# Mutations in a minibinder against coatomer subunit epsilon

The surface covered by the binder was a largely helical face of coatomer subunit epsilon from rosids, where exposed hydrophobic side chains lay among charged and polar ones. The binder was a 76-residue miniprotein that met this face with three helices.

Target sequence: MPDEVVVLSVFRHALNVQIFIKMHRSDYAERQLRVMQQIDEDHTLTQLANAWLNLAVGGSKIQEAYLIFQDFSEKYPMTGLILNGKADAKDPETLANLVVCSLHLGKSSSRYLSQLKLTHPEHILVKRASSAEDSFERAVQSVA

Starting binder sequence: EEVEREAKIRFEVVKKRAAKATSTEELIELLLAFEGSSERRLRLKKASGSSDPKEFESLVSKYSKEILEIFEKFYQ

Predicted starting complex, target first:
């Protein structure tokens, strides 16, 4: 019973972190994260919320977010078709966040994006990336 | 000259669209488009045996850094 209550509370706070980030209120998101840390600093959702906030804050914090997401991709390297591709079915949200972090750090995102396209072709980031590339190509051709 | 022109056109499209962006989400999508377009062009240059694929890649990398400076204004 206490463990169930703690999980639901942490989950609700994690949703609030995402909401406040979308509202551009990282100050409120940080307050939620502090509550999560008091509840269970080592909880997966607490670590994820920290990474989300670091990504939203940006600047020097992007490197910290990248390391957290990279660690998560290593802990959950295989799902689905593991027998043929030992790193082929990573968590789609972790891959998406690695793409975003890589772009912010000036690193190539193509490896993570290719993995996401292969394993989760219907993911919103994959669809948006395809649409954005098509629109961009048309703009380049119109100037050329 | 053609390699530099191709990379510069892509960068100018990014700059124009980044100036109109209202959110970091739009900037991330723009970076994805720039990277994907550049990578596709690089693959075509390598497949055709072009002598300048490394120069194109270098210019794309340079421009990617300049685009990140535009990002920083959204975190200020």
């Amino acid at each position: 019973m206490p463990d169930e209550v703690v999980v639901l509370s942490v989950f609700r706070h994690a949703l609030n972190v995402q909401i406040f980030i979308k509202m551009h209120r990282s100050d409120y998101a940080e307050r939620q994260l502090r509550v999560m840390q008091q509840i269970d600093e080592d909880h997966t959702l607490t670590q994820l919320a920290n990474a989300w906030l670091n990504l939203a804050v940006g600047g020097s914090k992007i490197q910290e977010a990248y390391l957290i997401f990279q660690d998560f991709s290593e802990k959950y390297p295989m799902t689905g078709l593991i027998l043929n591709g030992k790193a082929d079915a990573k968590d789609p949200e972790t891959l998406a966040n690695l793409v975003v972090c890589s772009l912010h750090l000036g690193k190539s995102s193509s490896r993570y994006l290719s993995q996401l396209k292969l394993t989760h072709p219907e993911h919103i980031l994959v669809k948006r990336a395809s649409s954005a590339e098509d629109s961009f190509e048309r703009a380049v051709q119109s100037v050329a | 000259e053609e390699v530099e022109r191709e990379a510069k056109i892509r960068f100018e499209v990014v700059k124009k669209r980044a100036a109109k962006a209202t959110s970091t989400e739009e900037l991330i999508e723009l970076l994805l488009a720039f990277e994907g377009s550049s990578e596709r062009r690089l693959r075509l240059k390598k497949a055709s045996g072009s002598s300048d694929p490394k120069e194109f890649e270098s210019l794309v990398s340079k421009y990617s850094k300049e685009i990140l400076e535009i990002f920083e204004k959204f975190y200020q």

At the outset, binder helix 1 lay along the target's last helix, from Ser135 to Ala144. Helix 2 ran between that helix and the region around target Leu103, and helix 3 reached target His104 and Gly58. All structures and changes in binding described here were predicted by computation, and none was measured. Each mutant was made from the running best and compared with it.

1. Mutating binder glutamate 25 to valine, in helix 2, gave a predicted loss of affinity. Glu25 had made no persistent contact with the target, yet the mutant could not be placed reliably. The contacts did not explain this loss, and the starting design remained the running best.

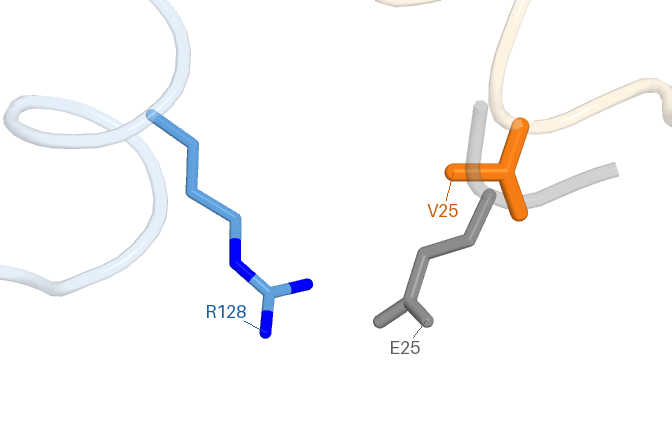
Binder glutamate 25 to valine near target Arg128, with the old side chain in gray, the new one in orange and the target in blue. Here and below, any dashes link polar atoms that lie close in one sampled model; the text counts only contacts that most of the models share.

2. With leucine 32 to arginine, also in helix 2, predicted affinity was far lower. Leu32 had rested against target Leu103, and the mutant had no well-defined binding mode. A long, charged side chain was probably hard to accommodate on this hydrophobic patch.

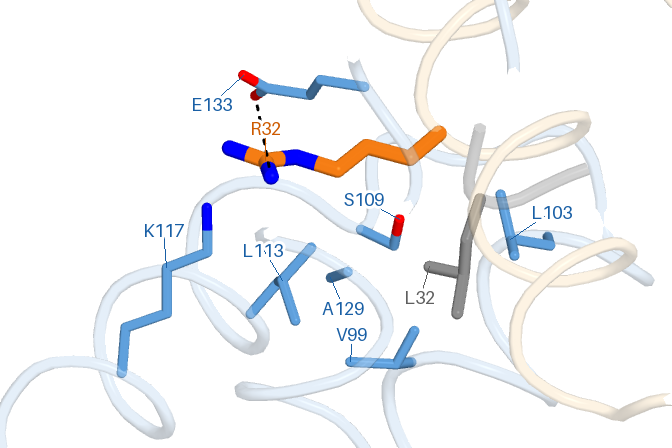
Binder leucine 32 to arginine, among target residues including Val99, Leu103 and Leu113.

3. Alanine 33 to arginine and phenylalanine 34 to tryptophan, made together in helix 2, produced a large predicted loss. Both original residues had touched target Phe136, with Ala33 also against Ala132, and no convincing complex emerged for the mutant. Crowding by the larger side chains seemed likely, although this mutant could not separate their effects.

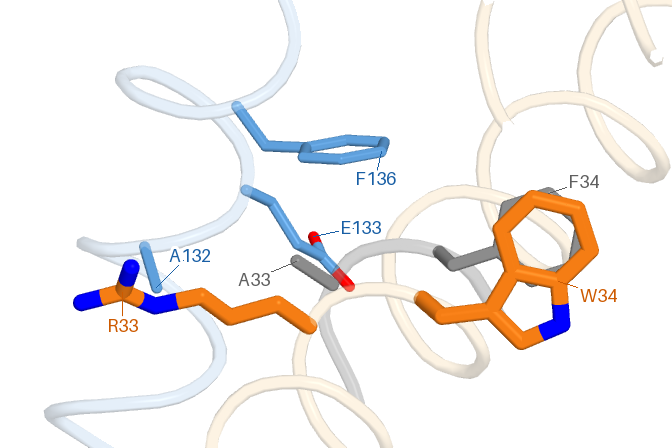
Binder alanine 33 to arginine and phenylalanine 34 to tryptophan, with target Ala132, Glu133 and Phe136.

4. Glycine 36 to alanine, in helix 2, brought a predicted gain and became the running best. Glycine had only grazed target Glu133, whereas alanine packed against it. Binder Leu32 also reached target Val99 and binder Glu35 reached Leu103, while some packing on target Ala144 and Glu137 was lost. The added methyl group plausibly filled a small gap and steadied the helix.

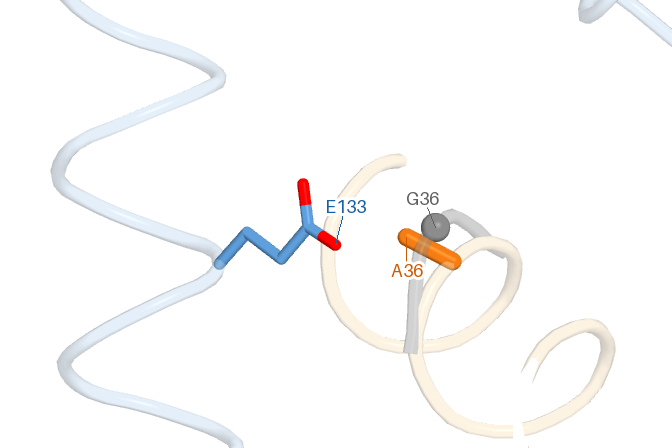
Binder glycine 36 to alanine beside target Glu133.

5. Isoleucine 9 to leucine, in helix 1, left predicted affinity essentially unchanged. Leucine kept the contacts with target Val140 and Val143 and added Ala144. Either hydrophobic isomer appeared to suit this end of the target helix, and Ile9 was retained.

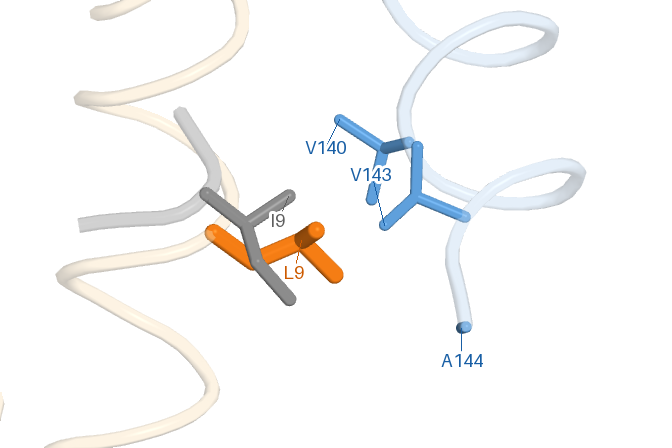
Binder isoleucine 9 to leucine, with target Val140, Val143 and Ala144.

6. Changing alanine 33 to tyrosine caused a large predicted loss. The alanine methyl had sat against target Ala132 and Phe136, and with a ring in its place the binder had no dependable position. Together with the earlier arginine-containing mutant, this suggested that there was little room here.

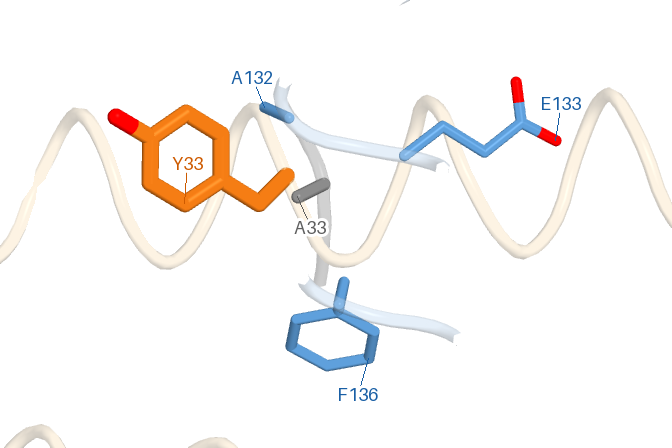
Binder alanine 33 to tyrosine, with target Ala132, Glu133 and Phe136.

7. For isoleucine 28 to lysine, in helix 2, predicted affinity was lower. Ile28 had packed against target Val100 and His104, but lysine only brushed these and Leu103. The binder shifted, and its Glu35 and Leu68 lost their packing on target Leu103 and His104, respectively. A flexible, charged chain was apparently a poor substitute for a branched hydrophobic one.

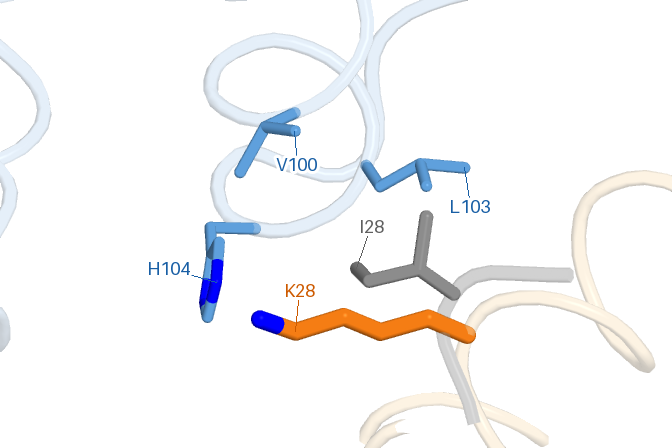
Binder isoleucine 28 to lysine, with target Val100, Leu103 and His104.

8. Valine 14 to asparagine, in helix 1, lowered predicted affinity sharply. Val14 had been one of the side chains surrounding target Phe136, and the mutant's placement was uncertain. Though similar in size, the polar amide presumably made a poor partner for that ring.

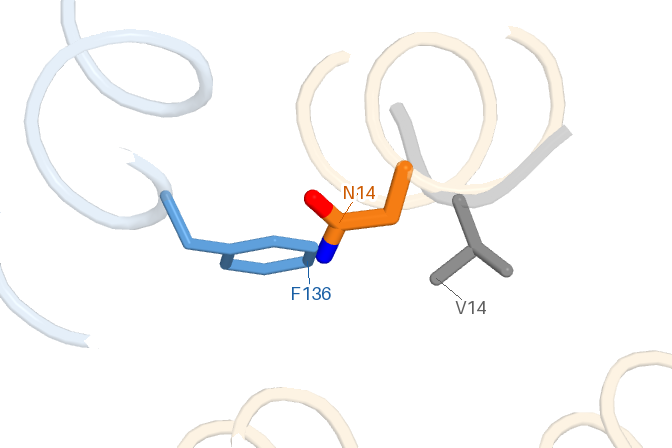
Binder valine 14 to asparagine near target Phe136, with the mutant superposed on the earlier design's pose.

9. Combining leucine 32 to histidine with phenylalanine 34 to leucine led to a large predicted loss. Leu32 had lain against target Val99 and Leu103, and Phe34 against Phe136, but the mutant gave no trustworthy complex. The result fitted a need for hydrophobicity at position 32, although losing the ring at 34 could also have contributed.

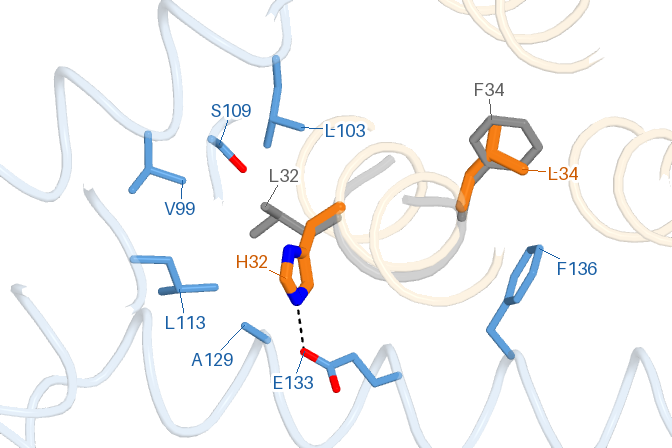
Binder leucine 32 to histidine and phenylalanine 34 to leucine, among target residues including Val99, Leu103 and Phe136.

10. Phenylalanine 34 to tyrosine made no appreciable difference to predicted affinity. The new ring still met target Phe136, so the hydroxyl seemed to be tolerated. Nearby, target Leu103 gained a contact with binder Ile28 and lost one with Glu35. Phe34 stayed.

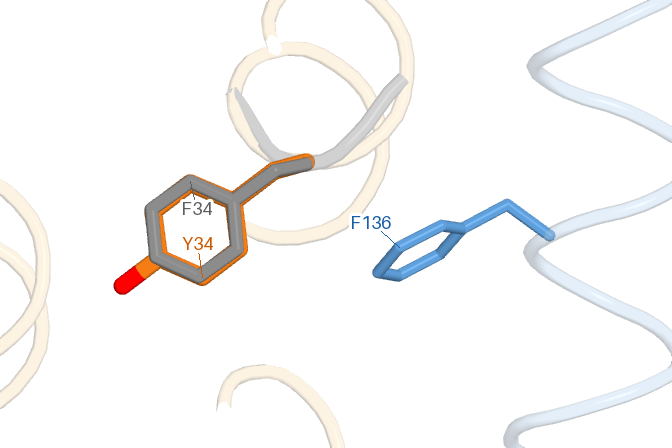
Binder phenylalanine 34 to tyrosine beside target Phe136.

11. After arginine 40 to lysine, in helix 2, predicted affinity was about the same. Arg40 had formed a salt bridge with target Glu137, while lysine found no lasting partner, and binder Ile28 picked up target Leu103. The bridge apparently added little in this design, but the running best kept its arginine.

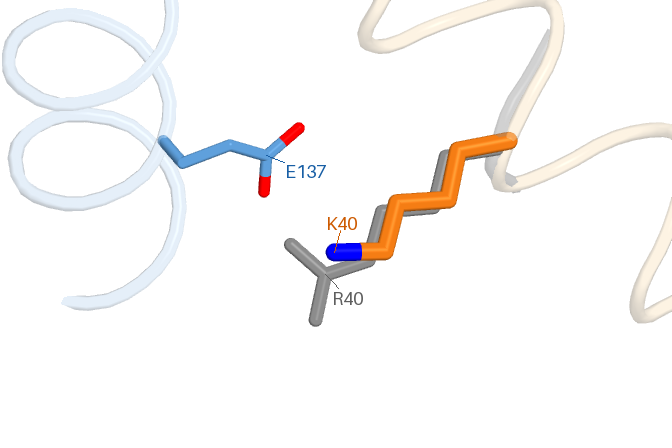
Binder arginine 40 to lysine near target Glu137.

12. Glutamate 35 to lysine, a charge reversal in helix 2, raised predicted affinity and was carried forward. Lysine kept the packing on target Leu103 but gave up the hydrogen bond to Ser109, and binder Ile28 gained contact with Leu103. That same Ile28 contact had appeared in two neutral mutants, so the contacts offered no clear explanation.

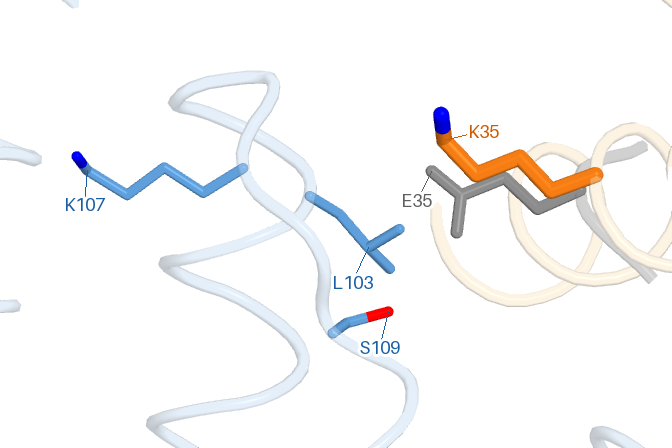
Binder glutamate 35 to lysine, with target Leu103, Lys107 and Ser109.

13. In helix 3, phenylalanine 71 to arginine and glutamate 72 to glutamine together yielded a predicted gain, and both entered the running best. Neither old residue had engaged the target consistently. Arg71 now hydrogen-bonded to target His104 and the backbone of Leu55, and Gln72 to the backbone of Ala56 and Val57. Binder Phe74 and Tyr75 settled against target His24, while binder Ile28 and Tyr75 left His104. Both new side chains carried hydrogen-bond donors, which probably suited this exposed backbone, but neither could be credited alone.

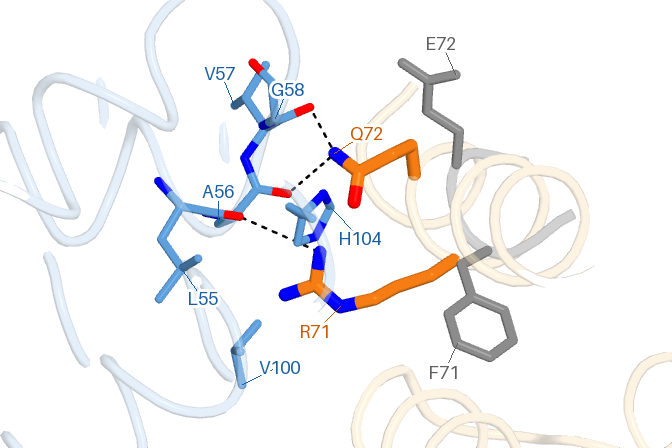
Binder phenylalanine 71 to arginine and glutamate 72 to glutamine near target Leu55, Ala56, Val57 and His104, with the old binder superposed on the new pose.

14. Glutamate 29 to tyrosine, in helix 2, resulted in lower predicted affinity. Tyrosine packed against target Arg128 and Ala129 but could not reproduce the glutamate's salt bridge to Arg128. Binder Glu25 took up a bridge to that arginine, while helix 2 lost packing on target Val99, Val100 and Glu133. The original ion pair may have helped to seat the helix.

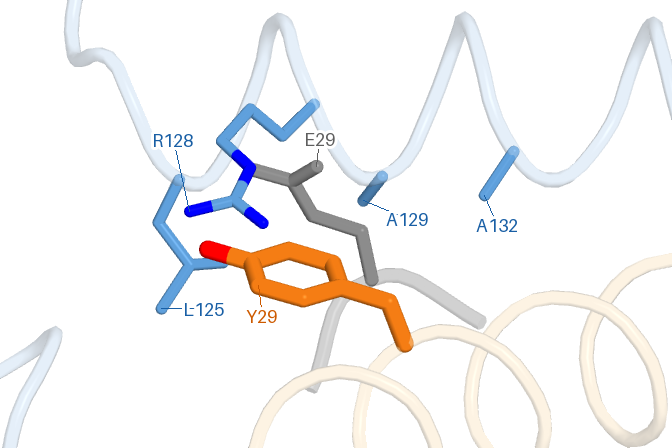
Binder glutamate 29 to tyrosine, with target Leu125, Arg128, Ala129 and Ala132.

15. Tyrosine 75 to asparagine, in helix 3, gave a large predicted loss. The ring had nestled against target Ile21, His24 and Ala56, whereas asparagine offered only a hydrogen bond to the Ala56 backbone. Binder Arg71, Gln72 and Phe74 also lost their contacts with target Leu55, Val57 and His24, respectively, suggesting that the ring had anchored this end of the helix.

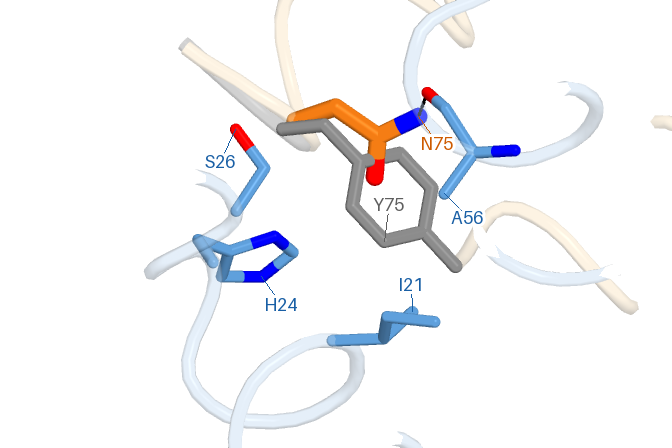
Binder tyrosine 75 to asparagine, with target Ile21, His24, Ser26 and Ala56.

16. When arginine 40 to lysine was paired with glutamine 72 to glutamate, predicted affinity fell. Lys40 merely skimmed target Glu133 and Glu137, where arginine had made salt bridges, and Glu72 lost the backbone hydrogen bonds to Ala56 and Val57. Glutamate's lack of a side-chain donor was a plausible cause, since Lys40 had been neutral before, though in a different background.

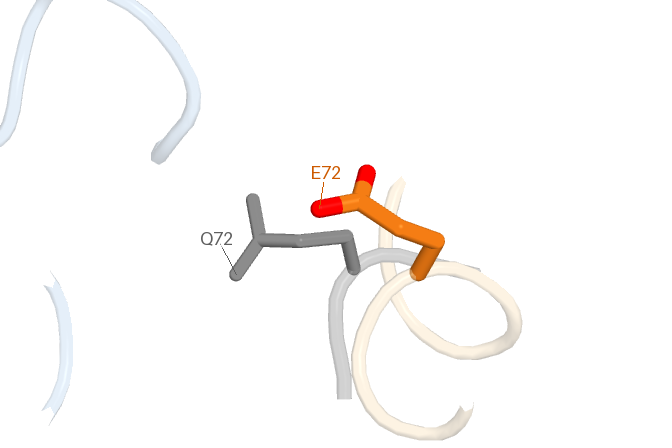
Binder glutamine 72 to glutamate, with the old binder superposed on the new pose and no target residue near enough to draw.

17. Shortening glutamate 29 to aspartate made predicted affinity far lower. The salt bridge to target Arg128 survived, but packing against that residue disappeared, as did packing elsewhere on target Val99, Glu133 and Ser135. New contacts with target His104 and Ala129 did not compensate. Charge alone was apparently insufficient, and the shorter side chain may have reached Arg128 at the expense of the surrounding fit.

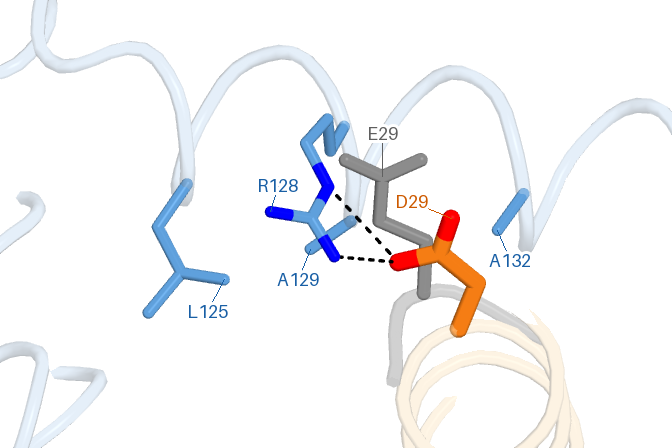
Binder glutamate 29 to aspartate, with target Leu125, Arg128, Ala129 and Ala132.

The best design overall was mutant 13, with predicted affinity far higher than at the start. It carried glutamate 35 to lysine, glycine 36 to alanine, phenylalanine 71 to arginine and glutamate 72 to glutamine.

Final binder sequence: EEVEREAKIRFEVVKKRAAKATSTEELIELLLAFKASSERRLRLKKASGSSDPKEFESLVSKYSKEILEIRQKFYQ

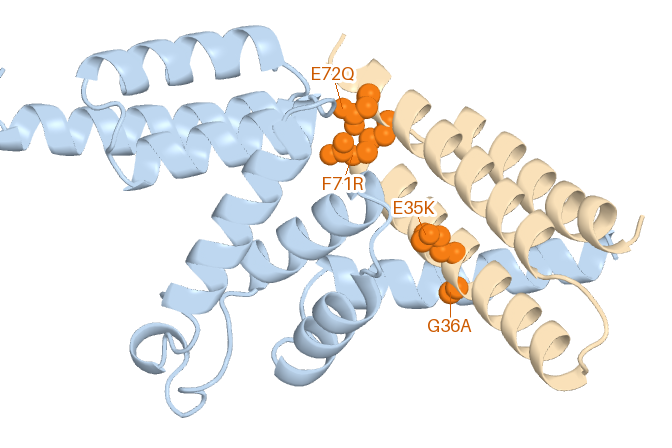
The final complex, with the target in pale blue, the binder in pale orange and the side chains that differ from the start as orange spheres.

Taken together, the predictions favored hydrophobic cover for two patches of the target. Around target Phe136, this meant binder Val14, a small Ala33 and either phenylalanine or tyrosine at 34, with isoleucine or leucine at 9 farther along. Over target Val99, Val100 and Leu103, it meant aliphatic side chains at binder positions 28 and 32. Helix 2 also fared best with a glutamate at 29 to reach target Arg128, alanine at 36 and, for unclear reasons, Glu25 and Lys35. In helix 3, the predictions favored the donor pair Arg71 and Gln72 facing the target backbone from Leu55 to Val57, with the Tyr75 ring against target Ile21, His24 and Ala56. They argued against bulk at binder position 33, polar or charged residues at 14, 28 and 32, a shorter acid or a tyrosine at 29, and a small polar residue at 75.